Researcher: A tryptophan with two histidines nearby marks the binding site on this target, a Rieske domain-containing protein from Pseudomonadota. The minibinder has 70 residues and meets it with two helices.

Target sequence: MLHKVGHMSDIPEDDALTVDIDGRPIGVFKAAGKVFAVKNICPHKRAPLARGTVQGTMLPTSCAGQYQYGMENQVLKCPWHGWEFDLETGKCLFGVSNSRIKTYEVSIRDDEIYVDV

Starting binder: NRRKRRIKRLLKKIIKKLENLIPSLDAAEDEVKAAGPSHSGRRKKKMISMMLIMATMMIKHAKLMVAALN

Computed backbone of the complex, before any changes:
Amino acid sequence: MLHKVGHMSDIPEDDALTVDIDGRPIGVFKAAGKVFAVKNICPHKRAPLARGTVQGTMLPTSCAGQYQYGMENQVLKCPWHGWEFDLETGKCLFGVSNSRIKTYEVSIRDDEIYVDV
Amino acid sequence: NRRKRRIKRLLKKIIKKLENLIPSLDAAEDEVKAAGPSHSGRRKKKMISMMLIMATMMIKHAKLMVAALN
């Protein structure tokens, strides 16, 4: 079910909005002009994910001993213990855990943000 | 190379030990929380939380090192 959560201008480019949709705390992030919606609860210790950081992470390369920074604006880092989650799949990176964050589909119409809960 | 394979094997053992440590640290943090507020409890909780952060970072870096040896 689609829920209107606000306008694109209501979310600063590097910040998050928290909303309650049917008793579910949801964090809505804007990064590089793209909007992501997640359940605002880290599966580890229930930290508020909306207080986390959207960033990239270090990735391996084909050259031994060389790493590259990548996935910029695609990784959500939990504010408490620093678990990193892929915002597209919800998966915890590097297999630190098999847990996932709950992600929701986002649609934009006339700069209005809708979240499918 | 035999040296690379040996180092990778040792790193994988370290990763497994760190992954097994996380549930133990999680339980220790919960125990301190359940004991109620106190000065020593707050210090212990902070230390355990830092250990969880460090274990998380060490797992990440060890896995990056294993991937780099492939």

How are its variants compared?

Modeller: Every structure, and every call of stronger, weaker or unchanged binding, is computed rather than measured. Substitutions are always in the binder, and each variant is compared with the parent sequence, the best design up to that point.

Researcher: Take D26L/K60L. Asp26, on helix 1, hydrogen-bonds to target His44 and the Lys45 backbone. Lys60, on helix 2, forms a salt bridge with target Glu84, hydrogen-bonds to Thr57 and lies against Phe94.

Modeller: Predicted binding is much weaker, and the binder cannot be placed reliably. Leucine can replace none of those side-chain polar bonds, a likely cause, though the two substitutions cannot be separated here.

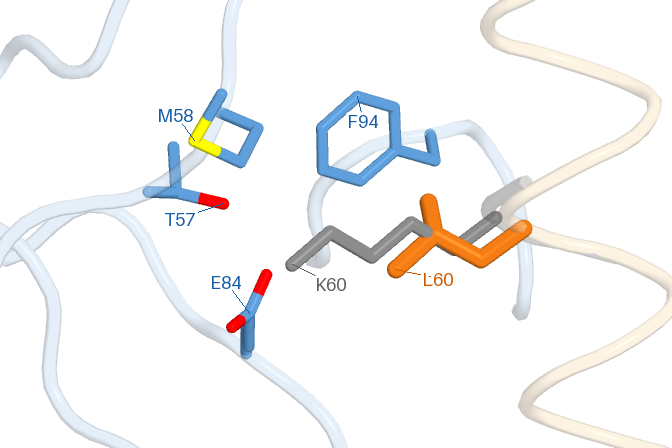
K60L is laid onto the parent's pose near target Thr57, Glu84 and Phe94, with the old side chain gray, the new one orange and target residues blue. In every panel, a dashed line is a polar contact in that particular model; only those that persist from model to model count as bonds in the text.

Researcher: What about L52F/T56L, on helix 2? Leu52 rests against target His44 and His81, while Thr56 hydrogen-bonds to target Trp83 and touches both it and Val96.

Modeller: The modelled interface deteriorates sharply. Phe52 still meets both histidines, and Leu56 touches target His81 and Trp83 without the hydrogen bond. Binder Lys60 also loses its bond to target Thr57. Added bulk, the missing hydroxyl or both may be responsible.

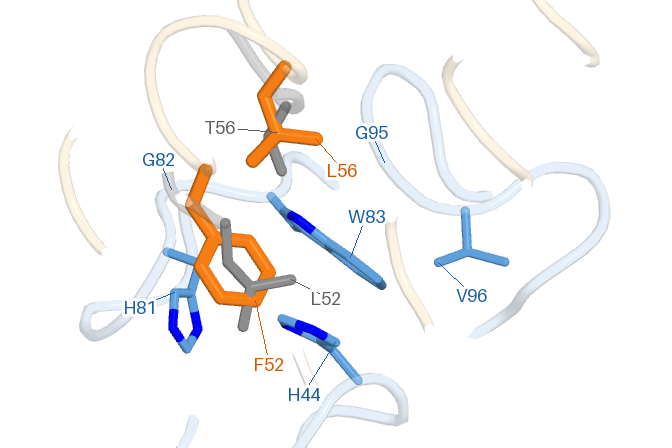
L52F/T56L is shown with target His44, His81, Trp83 and Val96.

Researcher: H61Y replaces a helix 2 histidine that has no steady contact with the target. What happens?

Modeller: Predicted binding is stronger, so H61Y enters the parent sequence. Tyr61 lies against target Met58 and Tyr67, suggesting that its larger ring reaches a hydrophobic surface that histidine leaves unused.

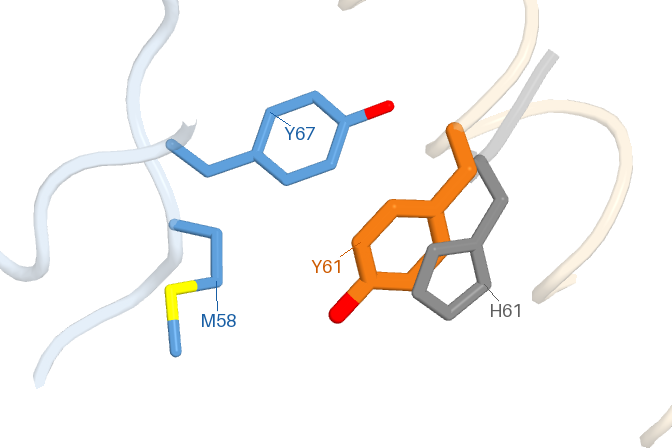
H61Y appears beside target Met58 and Tyr67.

Researcher: And K60R, at the lysine that contacts target Thr57, Glu84 and Phe94?

Modeller: That gives weaker predicted binding. Arg60 keeps those partners and adds a hydrogen bond to the target's Met58 backbone, while binder Lys63 stops packing against Phe94. Arginine may disturb its neighbour, but the contacts offer no clear explanation.

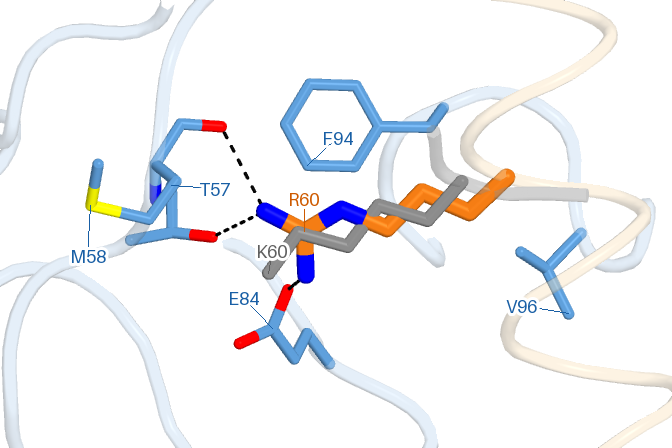
K60R is drawn among target Thr57, Met58, Glu84 and Phe94.

Researcher: T56I/L69V changes the threonine bonded to target Trp83 and a leucine near the end of helix 2 that touches target Ala64.

Modeller: The modelled interface deteriorates. Ile56 stays against target Trp83 and Val96 but lacks the hydrogen bond, and Val69 only grazes Ala64. Binder Ser49 and Leu52 also lose interactions with the target histidines. Either substitution could contribute.

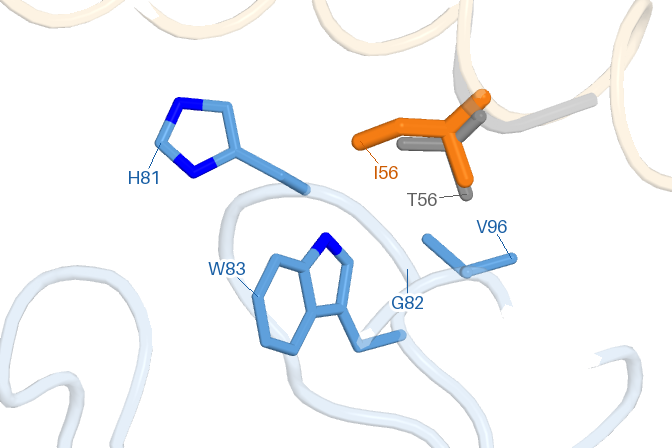
T56I is shown near target His81, Trp83 and Val96.

Researcher: How does L52S fare, given that the leucine touches target His44 and His81?

Modeller: Predicted binding is about the same, and the parent sequence keeps leucine. Ser52 touches only His81, and binder Glu29 loses its salt bridge with target Lys45. Leucine's contact with His44 seems dispensable.

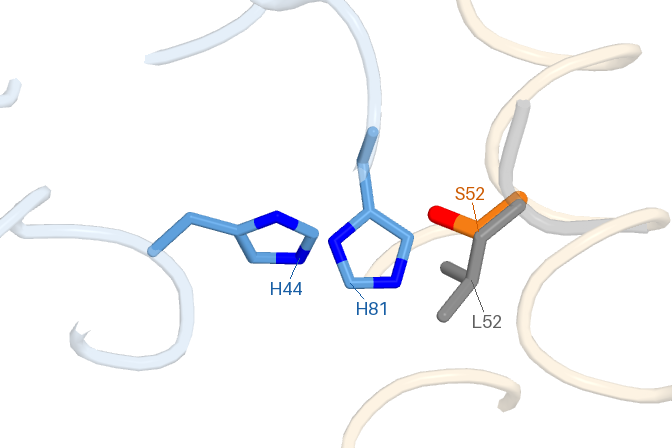
L52S appears with target His44 and His81.

Researcher: D26Q alters the aspartate that bonds to target His44 and the Lys45 backbone. What is the result?

Modeller: Predicted binding is far weaker, with no dependable bound arrangement. Glutamine can form hydrogen bonds, so polarity alone appears insufficient. Aspartate's shorter reach, its negative charge or both probably matter.

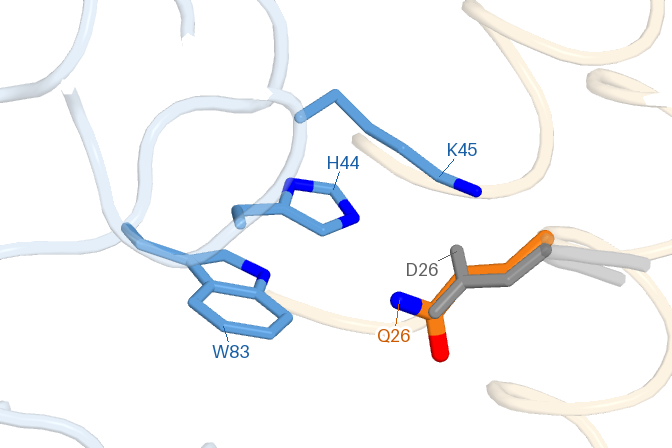
D26Q is shown with target His44, Lys45 and Trp83.

Researcher: Consider P23Y/M65E. Pro23, on helix 1, makes no steady target contact, and Met65, on helix 2, just brushes target Tyr67.

Modeller: The modelled interface improves, and both substitutions are carried forward. Tyr23 rests on target Val96. Glu65 lies against target Ala64 and Tyr67, hydrogen-bonding to Tyr67 and the Gly65 backbone. Binder Glu19 gains contacts with target Val96 and Ser97, although some packing is lost elsewhere. The new contacts may explain the gain, as may removing a proline from a helix, but neither substitution can be credited alone.

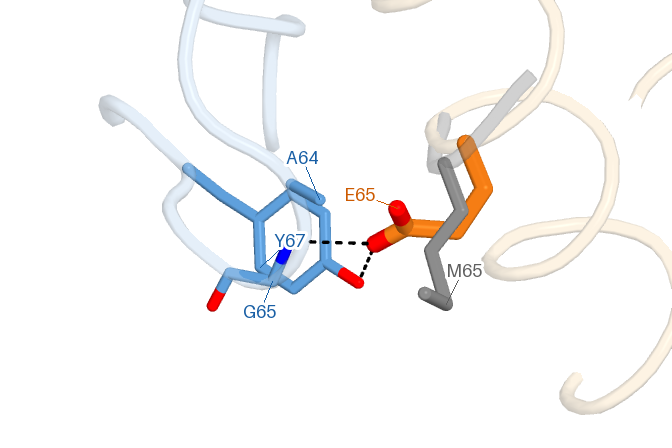
M65E is drawn beside target Ala64, Gly65 and Tyr67.

Researcher: What about S49D/K60I? Ser49, on helix 2, hardly reaches target His81, and Lys60 bonds to target Thr57 and Glu84.

Modeller: Here predicted binding is much weaker. Asp49 gains a hydrogen bond to His81, but Ile60 retains only the contact with target Phe94. Losing lysine's salt bridge and hydrogen bond is the likelier cause, though the pair does not isolate it.

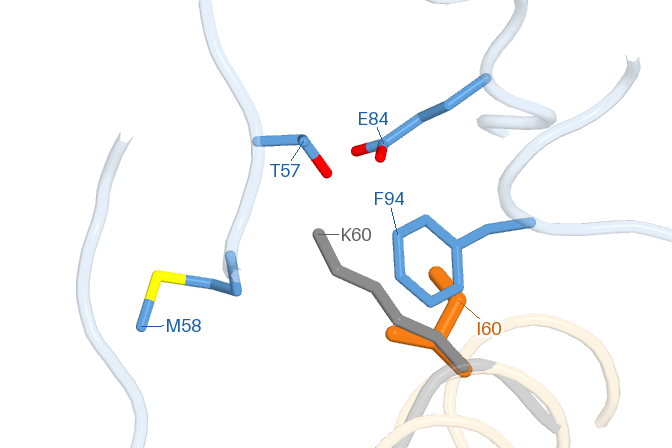
K60I appears among target Thr57, Glu84 and Phe94.

Researcher: And L52F alone, at the leucine next to target His44 and His81?

Modeller: The modelled interface deteriorates greatly. Phe52 touches the same histidines, and binder Asp26 even gains a salt bridge with target Lys45, so the contacts do not explain it. Since serine is tolerated, a bulky ring may simply fit poorly.

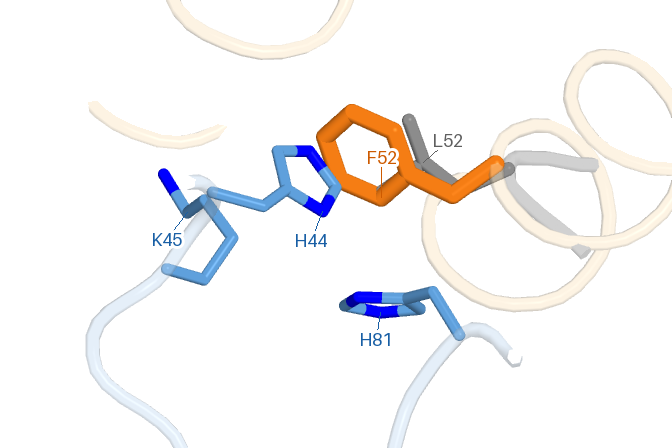
L52F is shown near target His44, Lys45 and His81.

Researcher: K60Y/L64V replaces the lysine paired with target Glu84, along with a helix 2 leucine nestled among target Met58, Leu59, Pro60, Tyr67 and Phe94.

Modeller: Much weaker binding is predicted. Tyr60 touches Phe94 and bonds to the Met58 backbone, but the links to target Thr57 and Glu84 disappear. Val64 no longer reaches Met58 or Leu59, and binder Glu19 loses its target contacts. Lost charge pairing and a less well filled hydrophobic patch are both plausible costs.

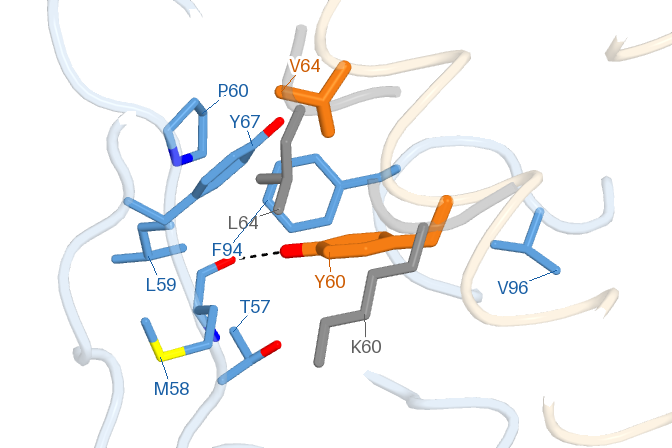
K60Y/L64V is drawn with target Thr57, Met58, Leu59, Pro60, Tyr67 and Phe94.

Researcher: What does T56E/E65W do? Thr56 bonds to target Trp83, and Glu65 to target Gly65 and Tyr67.

Modeller: It makes predicted binding far weaker. Glu56 keeps a hydrogen bond to Trp83, while Trp65 rests on target Ala64 and Gly65 without glutamate's bonds. Binder Glu19 and Tyr23 lose interactions too. The cause could be these losses, a long charged side chain at position 56, or both.

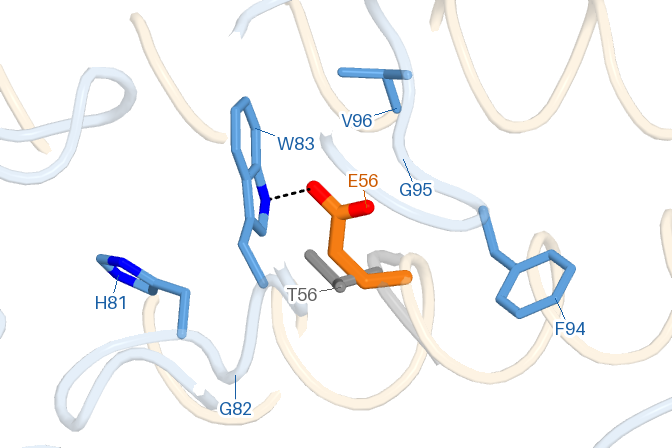
T56E appears near target His81, Trp83 and Phe94.

Researcher: K60V/E65V changes the lysine bonded to target Thr57 and Glu84 and the glutamate bonded to target Gly65 and Tyr67.

Modeller: The modelled interface deteriorates severely, leaving no trustworthy placement of the binder. Valine is short, nonpolar and a modest helix former, so either substitution could cost both polar bonds and helix stability.

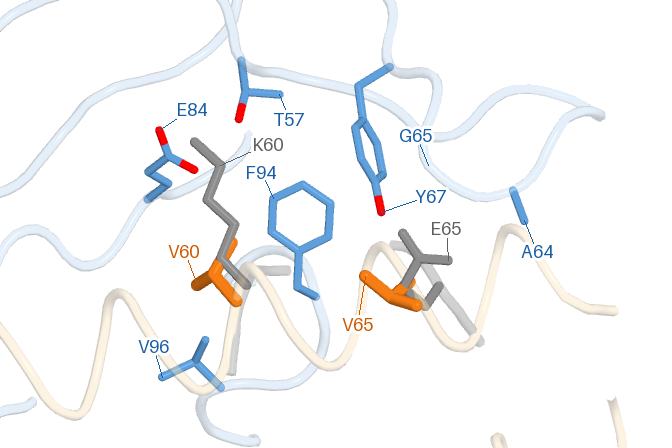
K60V/E65V is shown with target Thr57, Gly65, Tyr67 and Glu84.

Researcher: How about E29Q/T56N? Glu29, on helix 1, has a salt bridge with target Lys45, and Thr56 has its bond to target Trp83.

Modeller: Predicted binding is much weaker. Gln29 only skims Lys45. Asn56 still touches Trp83 but bonds to the target's Gly82 backbone instead, and binder Glu19 loses its bonds to target Ser97. The missing charge and the redirected hydrogen bond may each play a part.

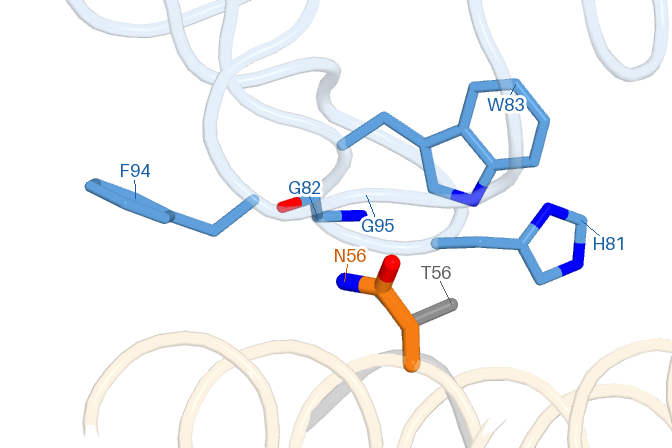
T56N is drawn beside target His81, Gly82 and Trp83.

Researcher: In I22Y/L52H, the original isoleucine on helix 1 touches target Val96, and the leucine touches target His44 and His81. What follows?

Modeller: A large deterioration of the modelled interface. Tyr22 reaches target His44, Trp83 and Val96 and hydrogen-bonds to Trp83, while binder Thr56 loses its own bond to that tryptophan. His52 touches only His81. Tyrosine may compete with threonine, and a ring at position 52 may again fit poorly.

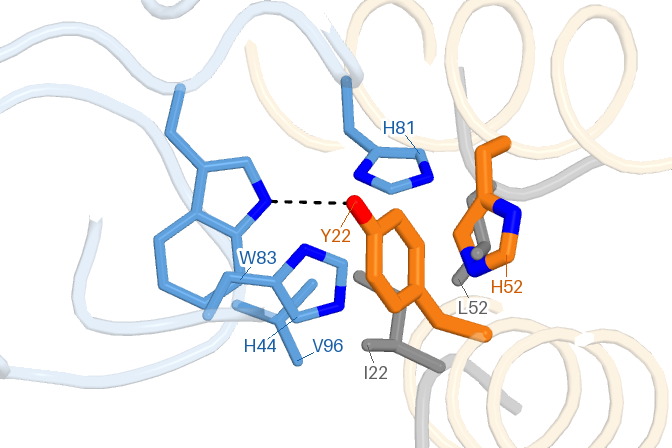
I22Y/L52H appears with target His44, His81, Trp83 and Val96.

Researcher: E29D/S49D changes the glutamate paired with target Lys45 and the serine in slight contact with target His81.

Modeller: Stronger binding is predicted, and both substitutions join the parent sequence. Asp29 keeps the salt bridge and also packs against Lys45, while Asp49 lies against His81 and hydrogen-bonds to it. Short carboxylates seem to suit these target loops, though their separate contributions are unknown. This also points to K60I as the main liability in S49D/K60I.

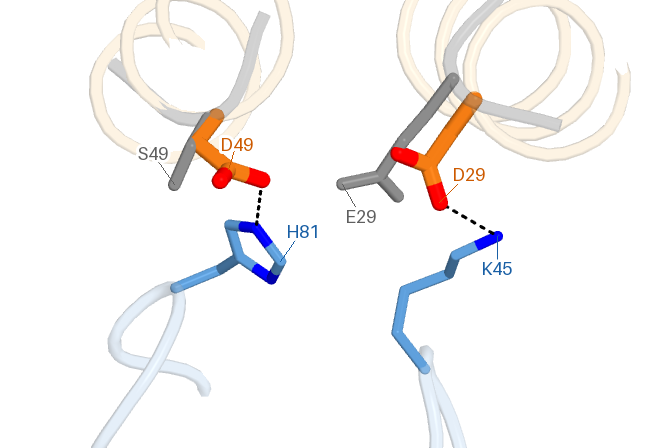
E29D/S49D is shown beside target Lys45 and His81.

Researcher: What about I22V/D26T? Ile22 touches target Val96, and Asp26 bonds to target His44.

Modeller: Predicted binding is weaker. Val22 and Thr26 preserve those interactions, so the contacts leave the result unexplained. A smaller hydrophobic surface or the loss of negative charge near target Lys45 could account for it.

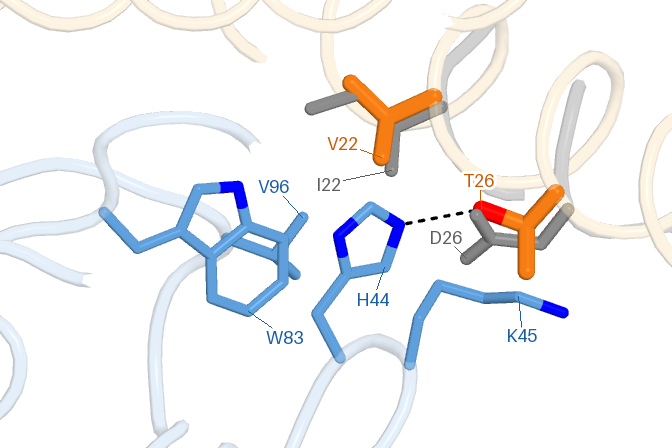
I22V/D26T is drawn with target His44, Lys45 and Val96.

Researcher: And D49E/L64V? Asp49 bonds to target His81, and Leu64 sits in the target's hydrophobic patch around Met58, Leu59 and Phe94.

Modeller: The modelled interface deteriorates sharply. Glu49 scarcely meets His81, and Val64 again misses Met58 and Leu59. Binder Ala67 loses target Pro60, and binder Glu19 its bonds to target Ser97. Both substitutions preserve chemical class, which suggests that length and shape matter at one or both positions.

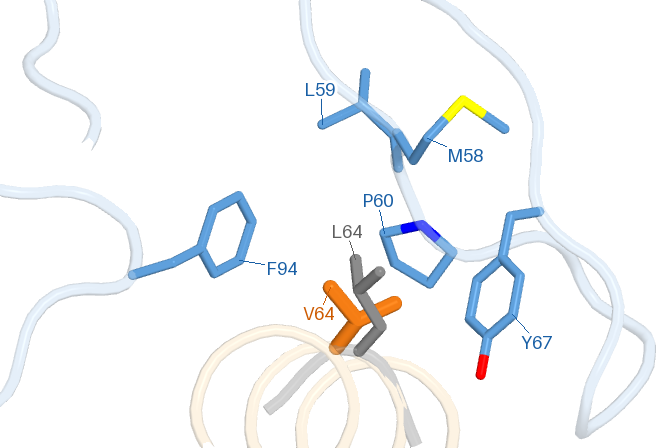
L64V appears among target Met58, Leu59, Pro60, Tyr67 and Phe94.

Researcher: Which design comes out best overall?

Modeller: The one carrying P23Y/E29D/S49D/H61Y/M65E. Its predicted binding is much stronger than that of the starting binder, and its interface is modelled with confidence.

Its sequence is: NRRKRRIKRLLKKIIKKLENLIYSLDAADDEVKAAGPSHSGRRKKKMIDMMLIMATMMIKYAKLEVAALN

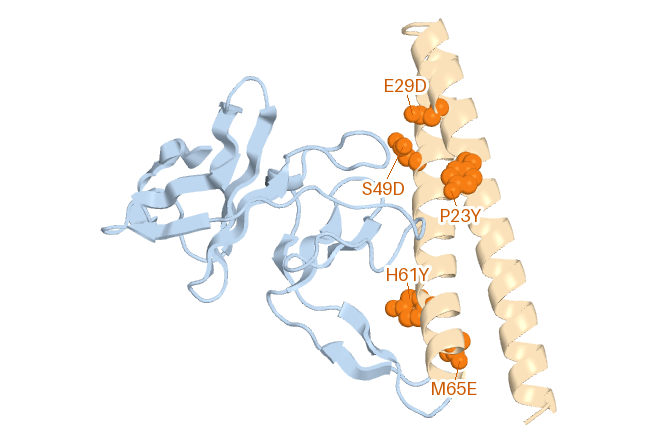
The whole final complex is shown with the target pale blue, the binder pale orange and the side chains that differ from the start as orange spheres.

Researcher: So what does this target want from a binder?

Modeller: The predictions favor short acidic side chains facing target His44, Lys45 and His81, supplied by binder Asp26, Asp29, Asp30 and Asp49. Asp26 has the most direct support. Along helix 2 they favor a small hydroxyl side chain, Thr56, against target Trp83, a lysine at position 60 for target Thr57 and Glu84, and Leu64 filling the hydrophobic patch. The evidence for Thr56 and Leu64 comes only from paired substitutions.

Around that core, they favor binder Tyr61 against target Tyr67 and, as a pair, Tyr23 against target Val96 with Glu65 bonding to target Gly65 and Tyr67. They disfavor a bulky ring at binder position 52, where leucine or serine serves, and variants that neutralize Asp26, replace Thr56, shorten Leu64 or exchange Lys60, even for arginine. Extra contacts alone do not ensure stronger predicted binding, as a side chain apparently needs the length, shape and charge to suit its partners.